# Designing a minibinder against a Nitrosopumilus histone

Our target was a histone from Nitrosopumilus, possibly just one domain of it: MKIDPHIENATKAIHNAKIVRNTSKKLLAKKFNSHPEHIAKLSKIMQSVVSSTDKAMKGAKLAESRAKSRLAAVKKETSKTITHTRNAKYAAIVSRKSANAALITSKKMTTPQLEKKYQKTYNIQIESSIRAAMVAENEIVKATIASKTARIAARMALKELQI

We started from this 87-residue minibinder: NDPELTKRTLGTIFEIAKQKFPKISAEEIQKQIAEAYKKLKASGGEDDDEDEDEDEDEDEDEDDPEERFFIRIFRKVIRRLKKIAKQ

Predicted structure:
């Protein structure tokens, strides 16, 4: 395989974020019909997004180092990649924690009376998870654009410096 | 194609070219970028400017076609600006 690993990881992160967005839309459309297994799937996907985003950031930093680049454009876009990756990771962690809290709450909803008692809390936790997932998706897109821009700039610098 | 990626990448080409050729006007650099972009976009990315050793960048064949497209634009711009700087 000859595809650059951090481009591949960034692509995987965007793919996973799109799945999260689509799953979140379906959950919102059903309002109170969210199954724990869909929530657990959302939490697992967001963990995968965090991991893929970390790998993409490390690859961008490595490419910058290899270019031996003093070009402002490379530094600027690498900084943007790092910032958006942190934002995406934070949002993904919040989404995962909210999904896990919803799972715990759902396990308390064992009778119709307990469902009524916990339904509002459960809905708030699901909505928080979905909002955070959408933030993560947006930040991953921004991080990927910045990462590709930084890599293109670093490759241009390598050509110029005969490396 | 993502229009934001295109905008930022062409802007990056401009900034690199301006740093490398500070005596060449911003207008001329932008003109060369626009011409190279238009030419390569119209040819579907085909290399119509036969220059020796254009194929030295092996990363171009392994990577995202979008990155390859912009790296080709960059090469054309730098080559043309080098010719202008010789005058």
């Amino acid at each position: 395989m000859k595809i650059d690993p951090h481009i591949e990881n960034a692509t995987k992160a965007i793919h996973n974020a799109k799945i999260v967005r689509n799953t979140s839309k379906k959950l919102l459309a059903k309002k109170f019909n969210s199954h724990p297994e869909h929530i657990a799937k959302l939490s697992k996907i967001m963990q995968s997004v965090v991991s893929s985003t970390d790998k993409a950031m490390k690859g961008a930093k490595l490419a910058e180092s290899r270019a031996k680049s003093r070009l402002a454009a490379v530094k600027k876009e690498t900084s943007k990649t790092i910032t958006h990756t942190r934002n995406a990771k934070y949002a993904a962690i919040v989404s995962r924690k909210s999904a896990n809290a919803a799972l715990i709450t759902s396990k308390k909803m064992t009778t119709p009376q307990l469902e009524k008692k916990y339904q509002k809390t459960y809905n708030i936790q699901i909505e928080s998870s979905i909002r955070a997932a959408m933030v993560a998706e947006n930040e991953i897109v921004k991080a990927t654009i910045a990462s590709k821009t930084a890599r293109i700039a670093a490759r241009m610098a390598l050509k110029e410096l005969q490396i | 194609n993502d229009p934001e990626l295109t905008k930022r990448t062409l802007g990056t080409i401009f900034e690199i070219a301006k740093q490398k050729f500070p005596k060449i006007s911003a207008e001329e650099i932008q003109k060369q970028i626009a011409e190279a972009y238009k030419k390569l976009k119209a040819s579907g990315g085909e290399d119509d400017d036969e220059d020796e050793d254009e194929d030295e960048d092996e990363d171009e064949d392994e990577d995202d076609p979008e990155e390859r497209f912009f790296i080709r634009i960059f090469r054309k711009v730098i080559r043309r600006l080098k010719k202008i700087a010789k005058q």

The site was mostly helical. The target offered a nonpolar patch around L71, A73, I152 and M156, a basic stretch of K148, R151, R155 and K159, and the acids E77 and E160. The binder approached with helices 1 and 4 and an acidic loop.

All structures and binding outcomes here came from computer prediction, with nothing measured at the bench. Each variant was built on, and compared with, the best design so far, which we'll call the baseline.

## The two helices and the target's M156

F74K, in the binder's helix 4, was predicted to boost binding greatly. The phenylalanine had rested against the target's M156. Lysine kept that contact and added a salt bridge to the target's E160, probably because its hydrocarbon stem and charged tip suit a border between nonpolar and acidic surface. The binder's R75 also ceased to crowd the like-charged target K159. This became the baseline.

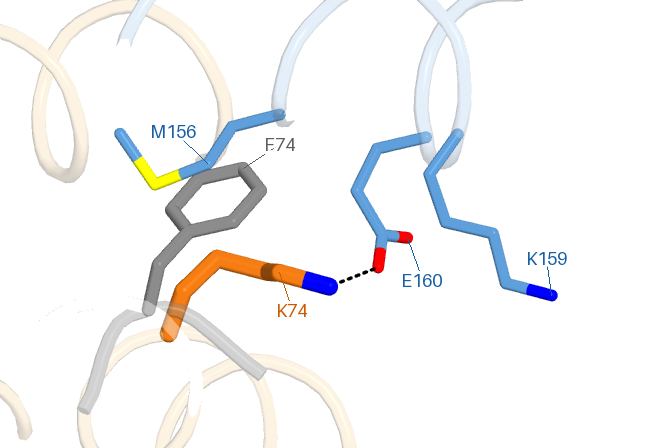
F74K is shown with target M156, K159 and E160, the old side chain in gray, the new in orange and the target's residues in blue. In every panel, a dashed line is a polar contact in that particular model; the description keeps to bonds found in a majority of the models.

T9S, in helix 1, ranked far worse. Threonine had only grazed the target's T149, I152 and M156, and serine grazed just the latter two. The binder's T12 and E15 also lost packing against target A73 and A72. Perhaps the missing methyl group had helped seat the helix, though such light contacts hardly explain so large a drop.

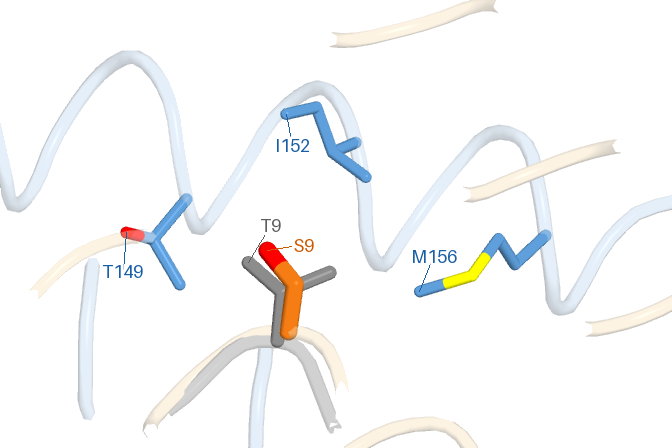
T9S is shown beside target T149, I152 and M156.

## Charged contacts along the helices and loop

R8Y+E15N+E67K came out far behind in the prediction, and the binder could not be placed reliably. In helix 1, R8 had paired with the target's E77, and E15 had hydrogen-bonded to the backbone of target A72 and A73. In helix 4, E67 had paired with target R151 and R155, where lysine would bring a like charge. Any of these changes could have contributed.

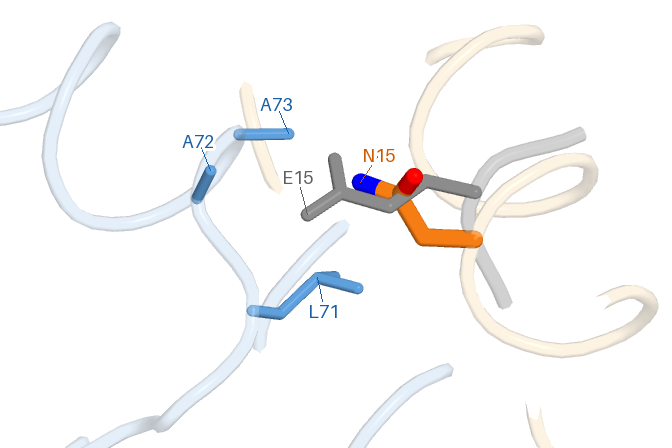
E15N is overlaid on the earlier pose, near target L71, A72 and A73.

D63E+E66N+E67G was computed to be strongly unfavorable, leaving the binding mode uncertain. The loop's D63 had touched the target's K2, while E66 and E67 had formed salt bridges with target K148, R151 and R155. Neutralizing both glutamates may have weakened that attraction, and glycine may have loosened helix 4.

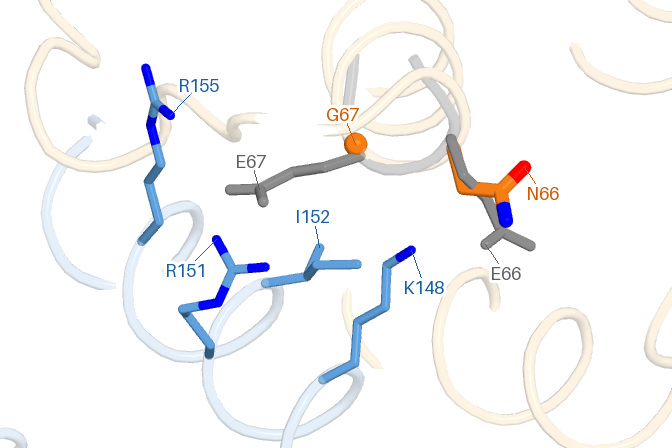
E67G and E66N are overlaid on the earlier pose, with target K148, R151, I152 and R155.

R8K+Q19K+D64S also ranked far worse, with no trustworthy placement. Lysine kept the charge with which R8 had met target E77, but changed its reach and shape. Q19, in helix 1, had lain against target L161, and serine removed the charge that paired the loop's D64 with target K148. We couldn't separate these effects.

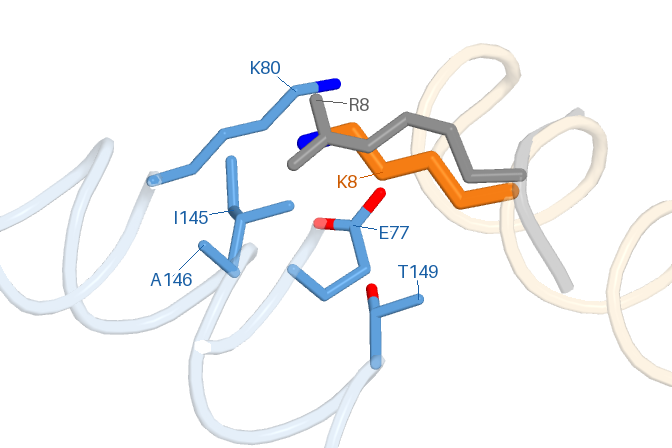
R8K is overlaid on the earlier pose, near target E77, K80 and T149.

E62H, in the loop, left predicted binding essentially unchanged. The glutamate had formed a salt bridge with target R155, whereas histidine made no consistent contact. With other binder acids nearby, that pairing seemed dispensable. The baseline stayed as it was.

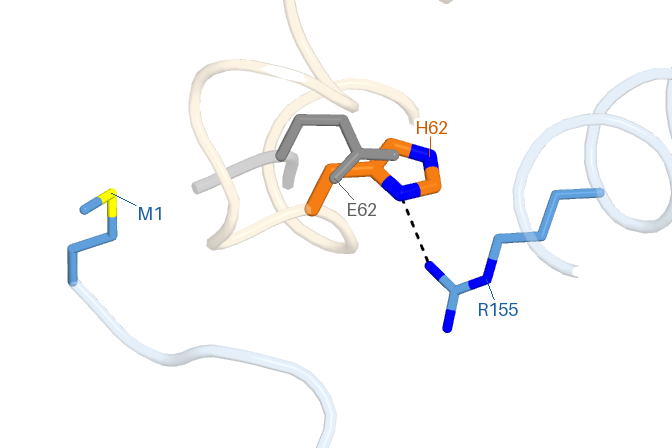
E62H is shown with target M1 and R155.

## Nonpolar packing and its charged borders

F70M+I71M+I78M, all in helix 4, was computed to be favorable. The binder's residue 71 shifted its contact from target R155 to M156, while residue 70 still brushed target M156 and residue 78 still lay against target E160. Elsewhere, binder T9 settled against M156 and D59 paired with R155, although binder T12 lost its contact with M156. Flexible methionines may have fitted this surface better, but none could be credited individually. All three joined K74 in the new baseline.

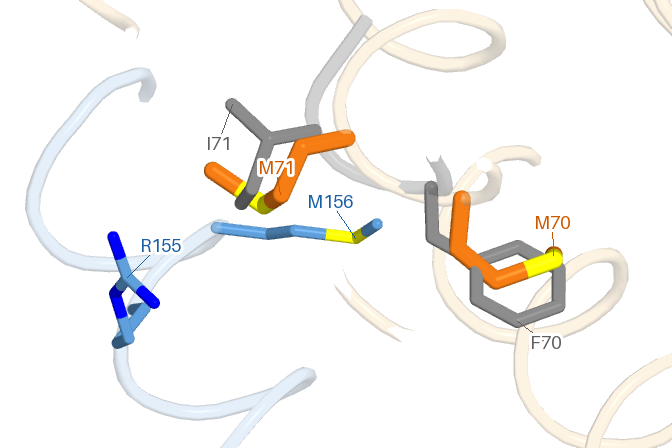
I71M and F70M are shown with target R155 and M156.

L5V+R8W+E67L was predicted to destabilize the complex severely, and no dependable arrangement emerged. L5, in helix 1, had nestled against target K148 and I152, which the shorter valine might not reach. Tryptophan and leucine also removed the charges that had engaged target E77, R151 and R155.

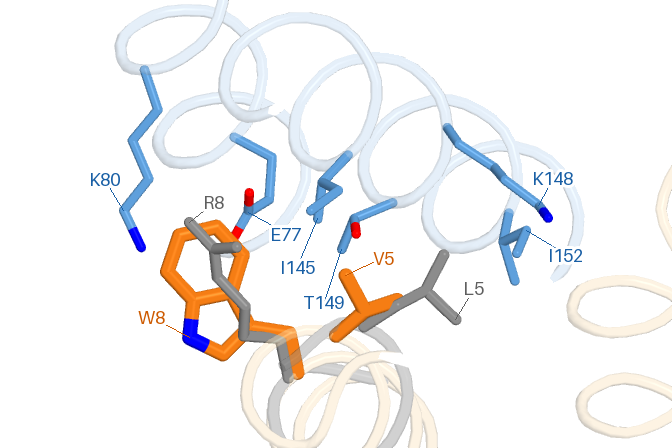
R8W and L5V are overlaid on the earlier pose, near target E77, K80, K148 and I152.

D64E, a lone mutation in the loop, ranked far worse. Aspartate had formed a salt bridge with target K148. Glutamate offered the same charge with one extra methylene, yet the binder's position became uncertain. That suggested a need for aspartate's particular geometry, either for the salt bridge or for shaping the loop just before helix 4.

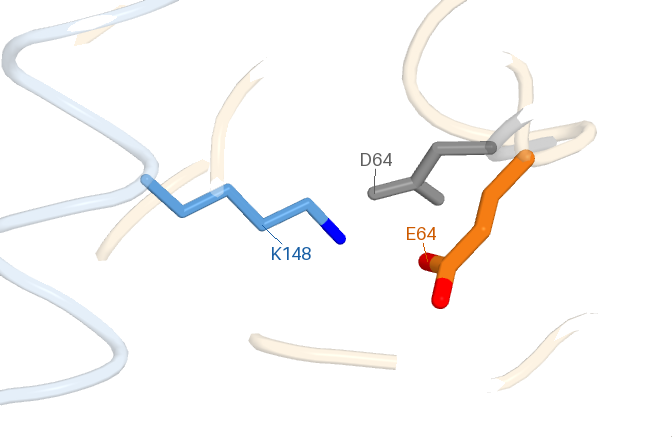
D64E is overlaid on the earlier pose, beside target K148.

T9L+E56D+E67L was predicted to diminish binding sharply, again without a reliable placement. T9 had sat against target M156, where leucine might have been too bulky. E56, in helix 3, had had no regular partner, and leucine at 67 could not reproduce the salt bridges to target R151 and R155. The cause remained unresolved.

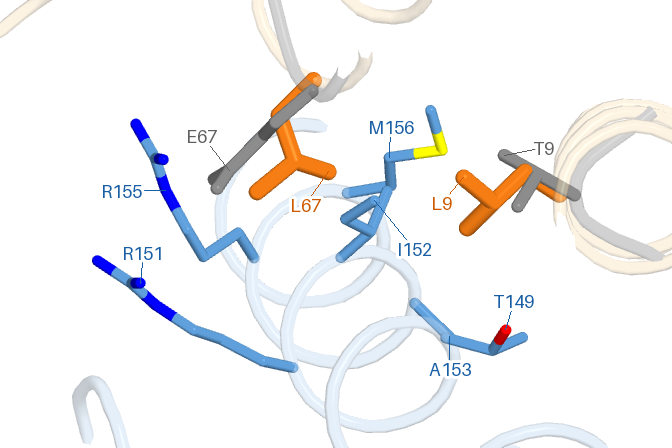
E67L and T9L are overlaid on the earlier pose, with target R151, I152, R155 and M156.

L5F+R8L+M78Q came out far behind in the prediction, with the docking ill-defined. Phenylalanine put a rigid ring where L5 had met target K148 and I152, leucine gave up the charge facing target E77, and glutamine made the side chain against target E160 more polar. Poorer fit and lost attraction were both plausible.

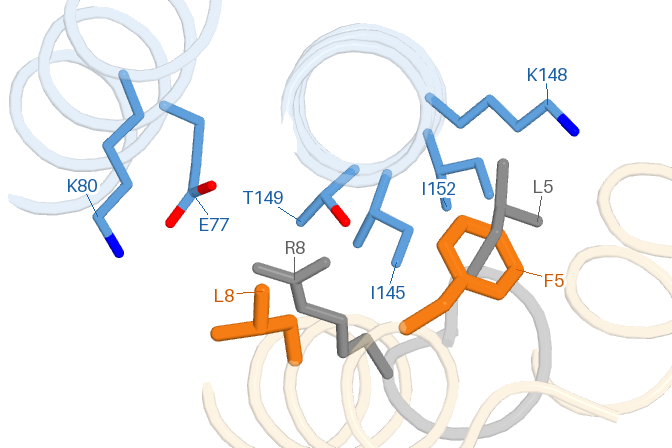
R8L and L5F are shown near target E77, K80, K148 and I152.

## Facing the target's R151 and R155

E67V ranked about level with the baseline and was not kept. Valine preserved the contact with target I152 but gave up the salt bridges to R151 and R155. Binder E62 paired with R155 instead, perhaps compensating, while D59 let go of it. So we shouldn't blame the earlier combinations simply on losing the charge at 67: in this baseline, it was dispensable.

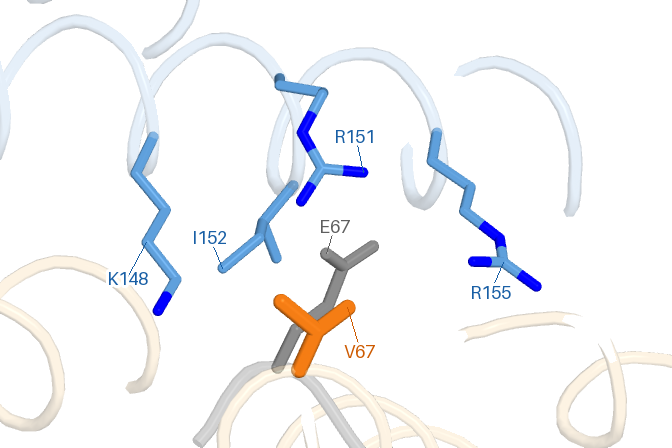
E67V is shown with target K148, R151, I152 and R155.

E62A made no appreciable difference to predicted binding. In this baseline the glutamate had leaned on target R151, and alanine only skimmed R155. Binder D59 lost its hold on R155, while M71 gained contact with it. As with histidine, position 62 appeared tolerant.

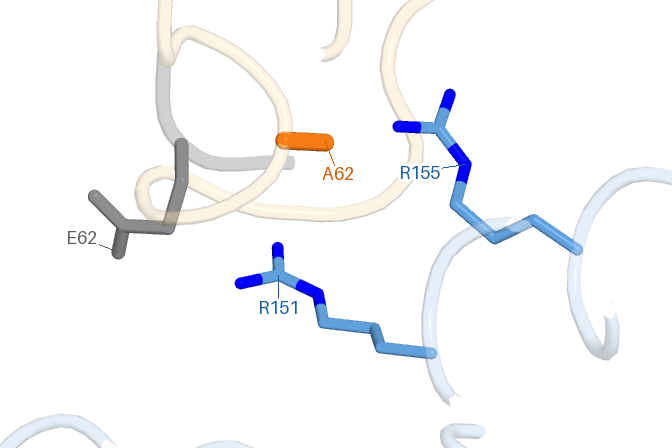
E62A is shown with target R151 and R155.

D59E, in helix 3, was likewise computed to be neutral, and the baseline held. Aspartate had paired with target R155 and K159. Glutamate found no lasting partner, although the neighboring binder E58 now touched K159. The acids along this stretch seemed able to stand in for one another.

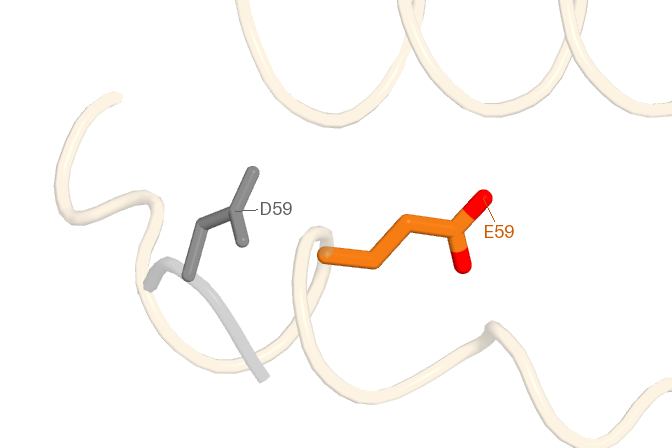
D59E is shown with the old binder overlaid on the new pose and no target residue close enough to draw.

## Around the target's E160 and A73

K20L+E56V+M71Y was computed to be highly unfavorable, and the model could not settle on a binding mode. Leucine removed the charge through which K20, in helix 1, had paired with target E160. Tyrosine put a bulky ring where M71 had met target M156. Both were plausible causes, though an indirect effect of E56V could not be excluded.

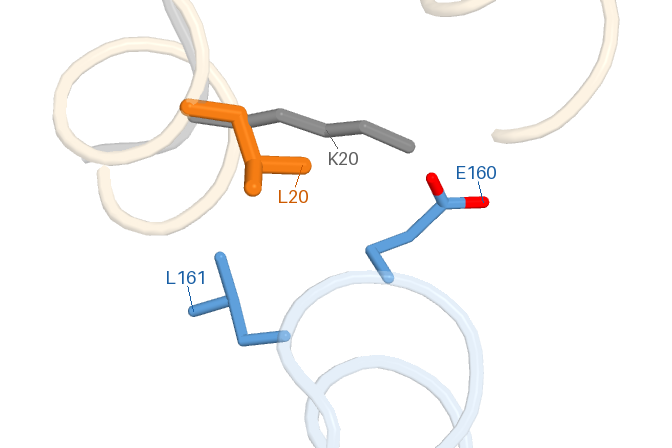
K20L is overlaid on the earlier pose, beside target E160 and L161.

E15P ranked far worse, with no credible placement. Glutamate had rested on target L71 and hydrogen-bonded to the backbone of target A72 and A73. Proline's side chain cannot make those bonds, and it tends to kink a helix, so it may have disturbed both the contact and helix 1 itself.

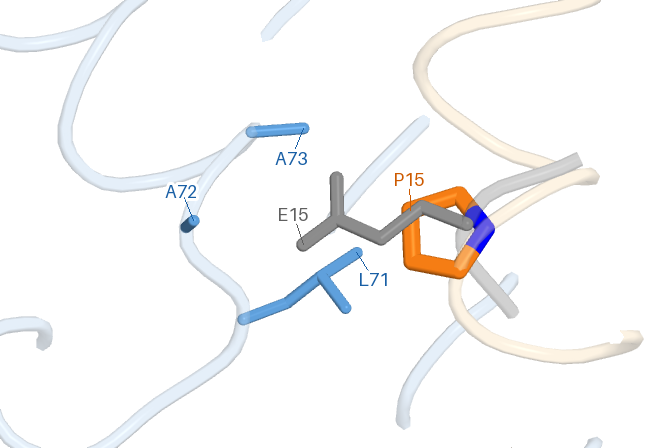
E15P is overlaid on the earlier pose, near target L71, A72 and A73.

T12I+E66D+K74F was predicted to diminish binding. In helix 1, isoleucine kept threonine's contacts with target A73 and A153. The shorter aspartate at 66 lost the salt bridge to target K148, and phenylalanine at 74 still touched target M156 and E160 but could not pair with the acid. Binder E15 also lost its hydrogen bonds to the target backbone. This fitted the earlier preference for K74 without isolating it.

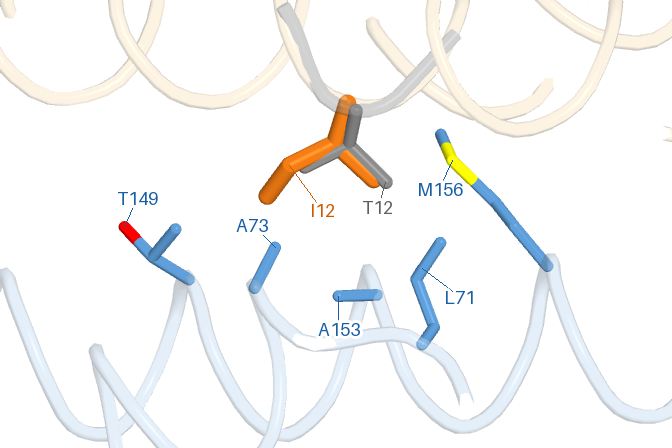
T12I is shown among target L71, A73, A153 and M156.

L5V+E15K+K74A came out far behind in the prediction, leaving the binder's orientation unclear. Valine shortened the side chain against target K148 and I152, lysine reversed the charge beside the backbone of target A72 and A73, and alanine dropped the reach to target M156 and E160. Several contacts were probably weakened together.

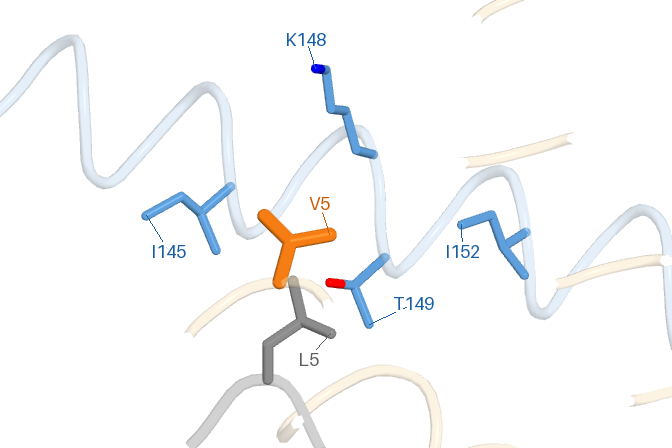
L5V is shown with target I145, K148, T149 and I152.

## The whole interface

The best design carried F70M+I71M+F74K+I78M. It ranked far better than the start, and its interface was predicted with confidence.

Its sequence was: NDPELTKRTLGTIFEIAKQKFPKISAEEIQKQIAEAYKKLKASGGEDDDEDEDEDEDEDEDEDDPEERFMMRIKRKVMRRLKKIAKQ

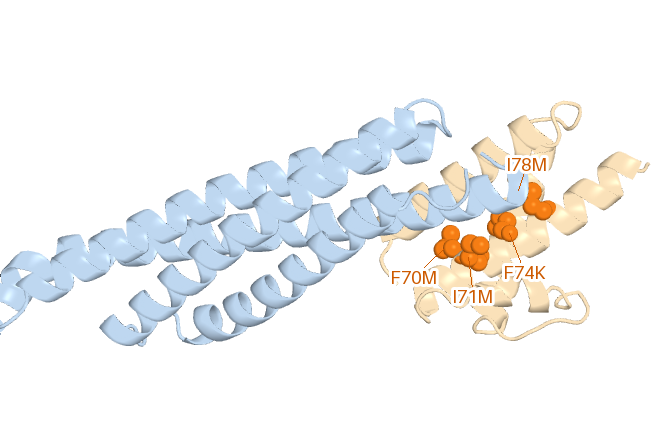
The final complex is shown with the target in pale blue, the binder in pale orange and the side chains that differ from the start as orange spheres.

So what did this target want? The predictions favored a nonpolar center with matching charges around it. The binder's T9, I13, I16 and M71 covered target M156, with L5 against target I152. Lysine at binder position 74 gave the clearest single gain, apparently by touching M156 while pairing with target E160. Methionines at 70, 71 and 78 were favored as a group.

At the edges, the predictions favored aspartate at 64, facing target K148, and glutamate at 15, facing the target backbone at A72 and A73. Binder R8, K20 and E66 paired with target E77, E160 and K148, respectively, but were only ever changed in combinations, so their individual importance remained uncertain. Binder positions 59, 62 and 67 accepted the single substitutions tried.

The predictions argued against trimming T9 to serine, lengthening D64 to glutamate, putting proline at 15, or removing several charged contacts at once. Even a mutation that looked conservative could carry a large computed cost.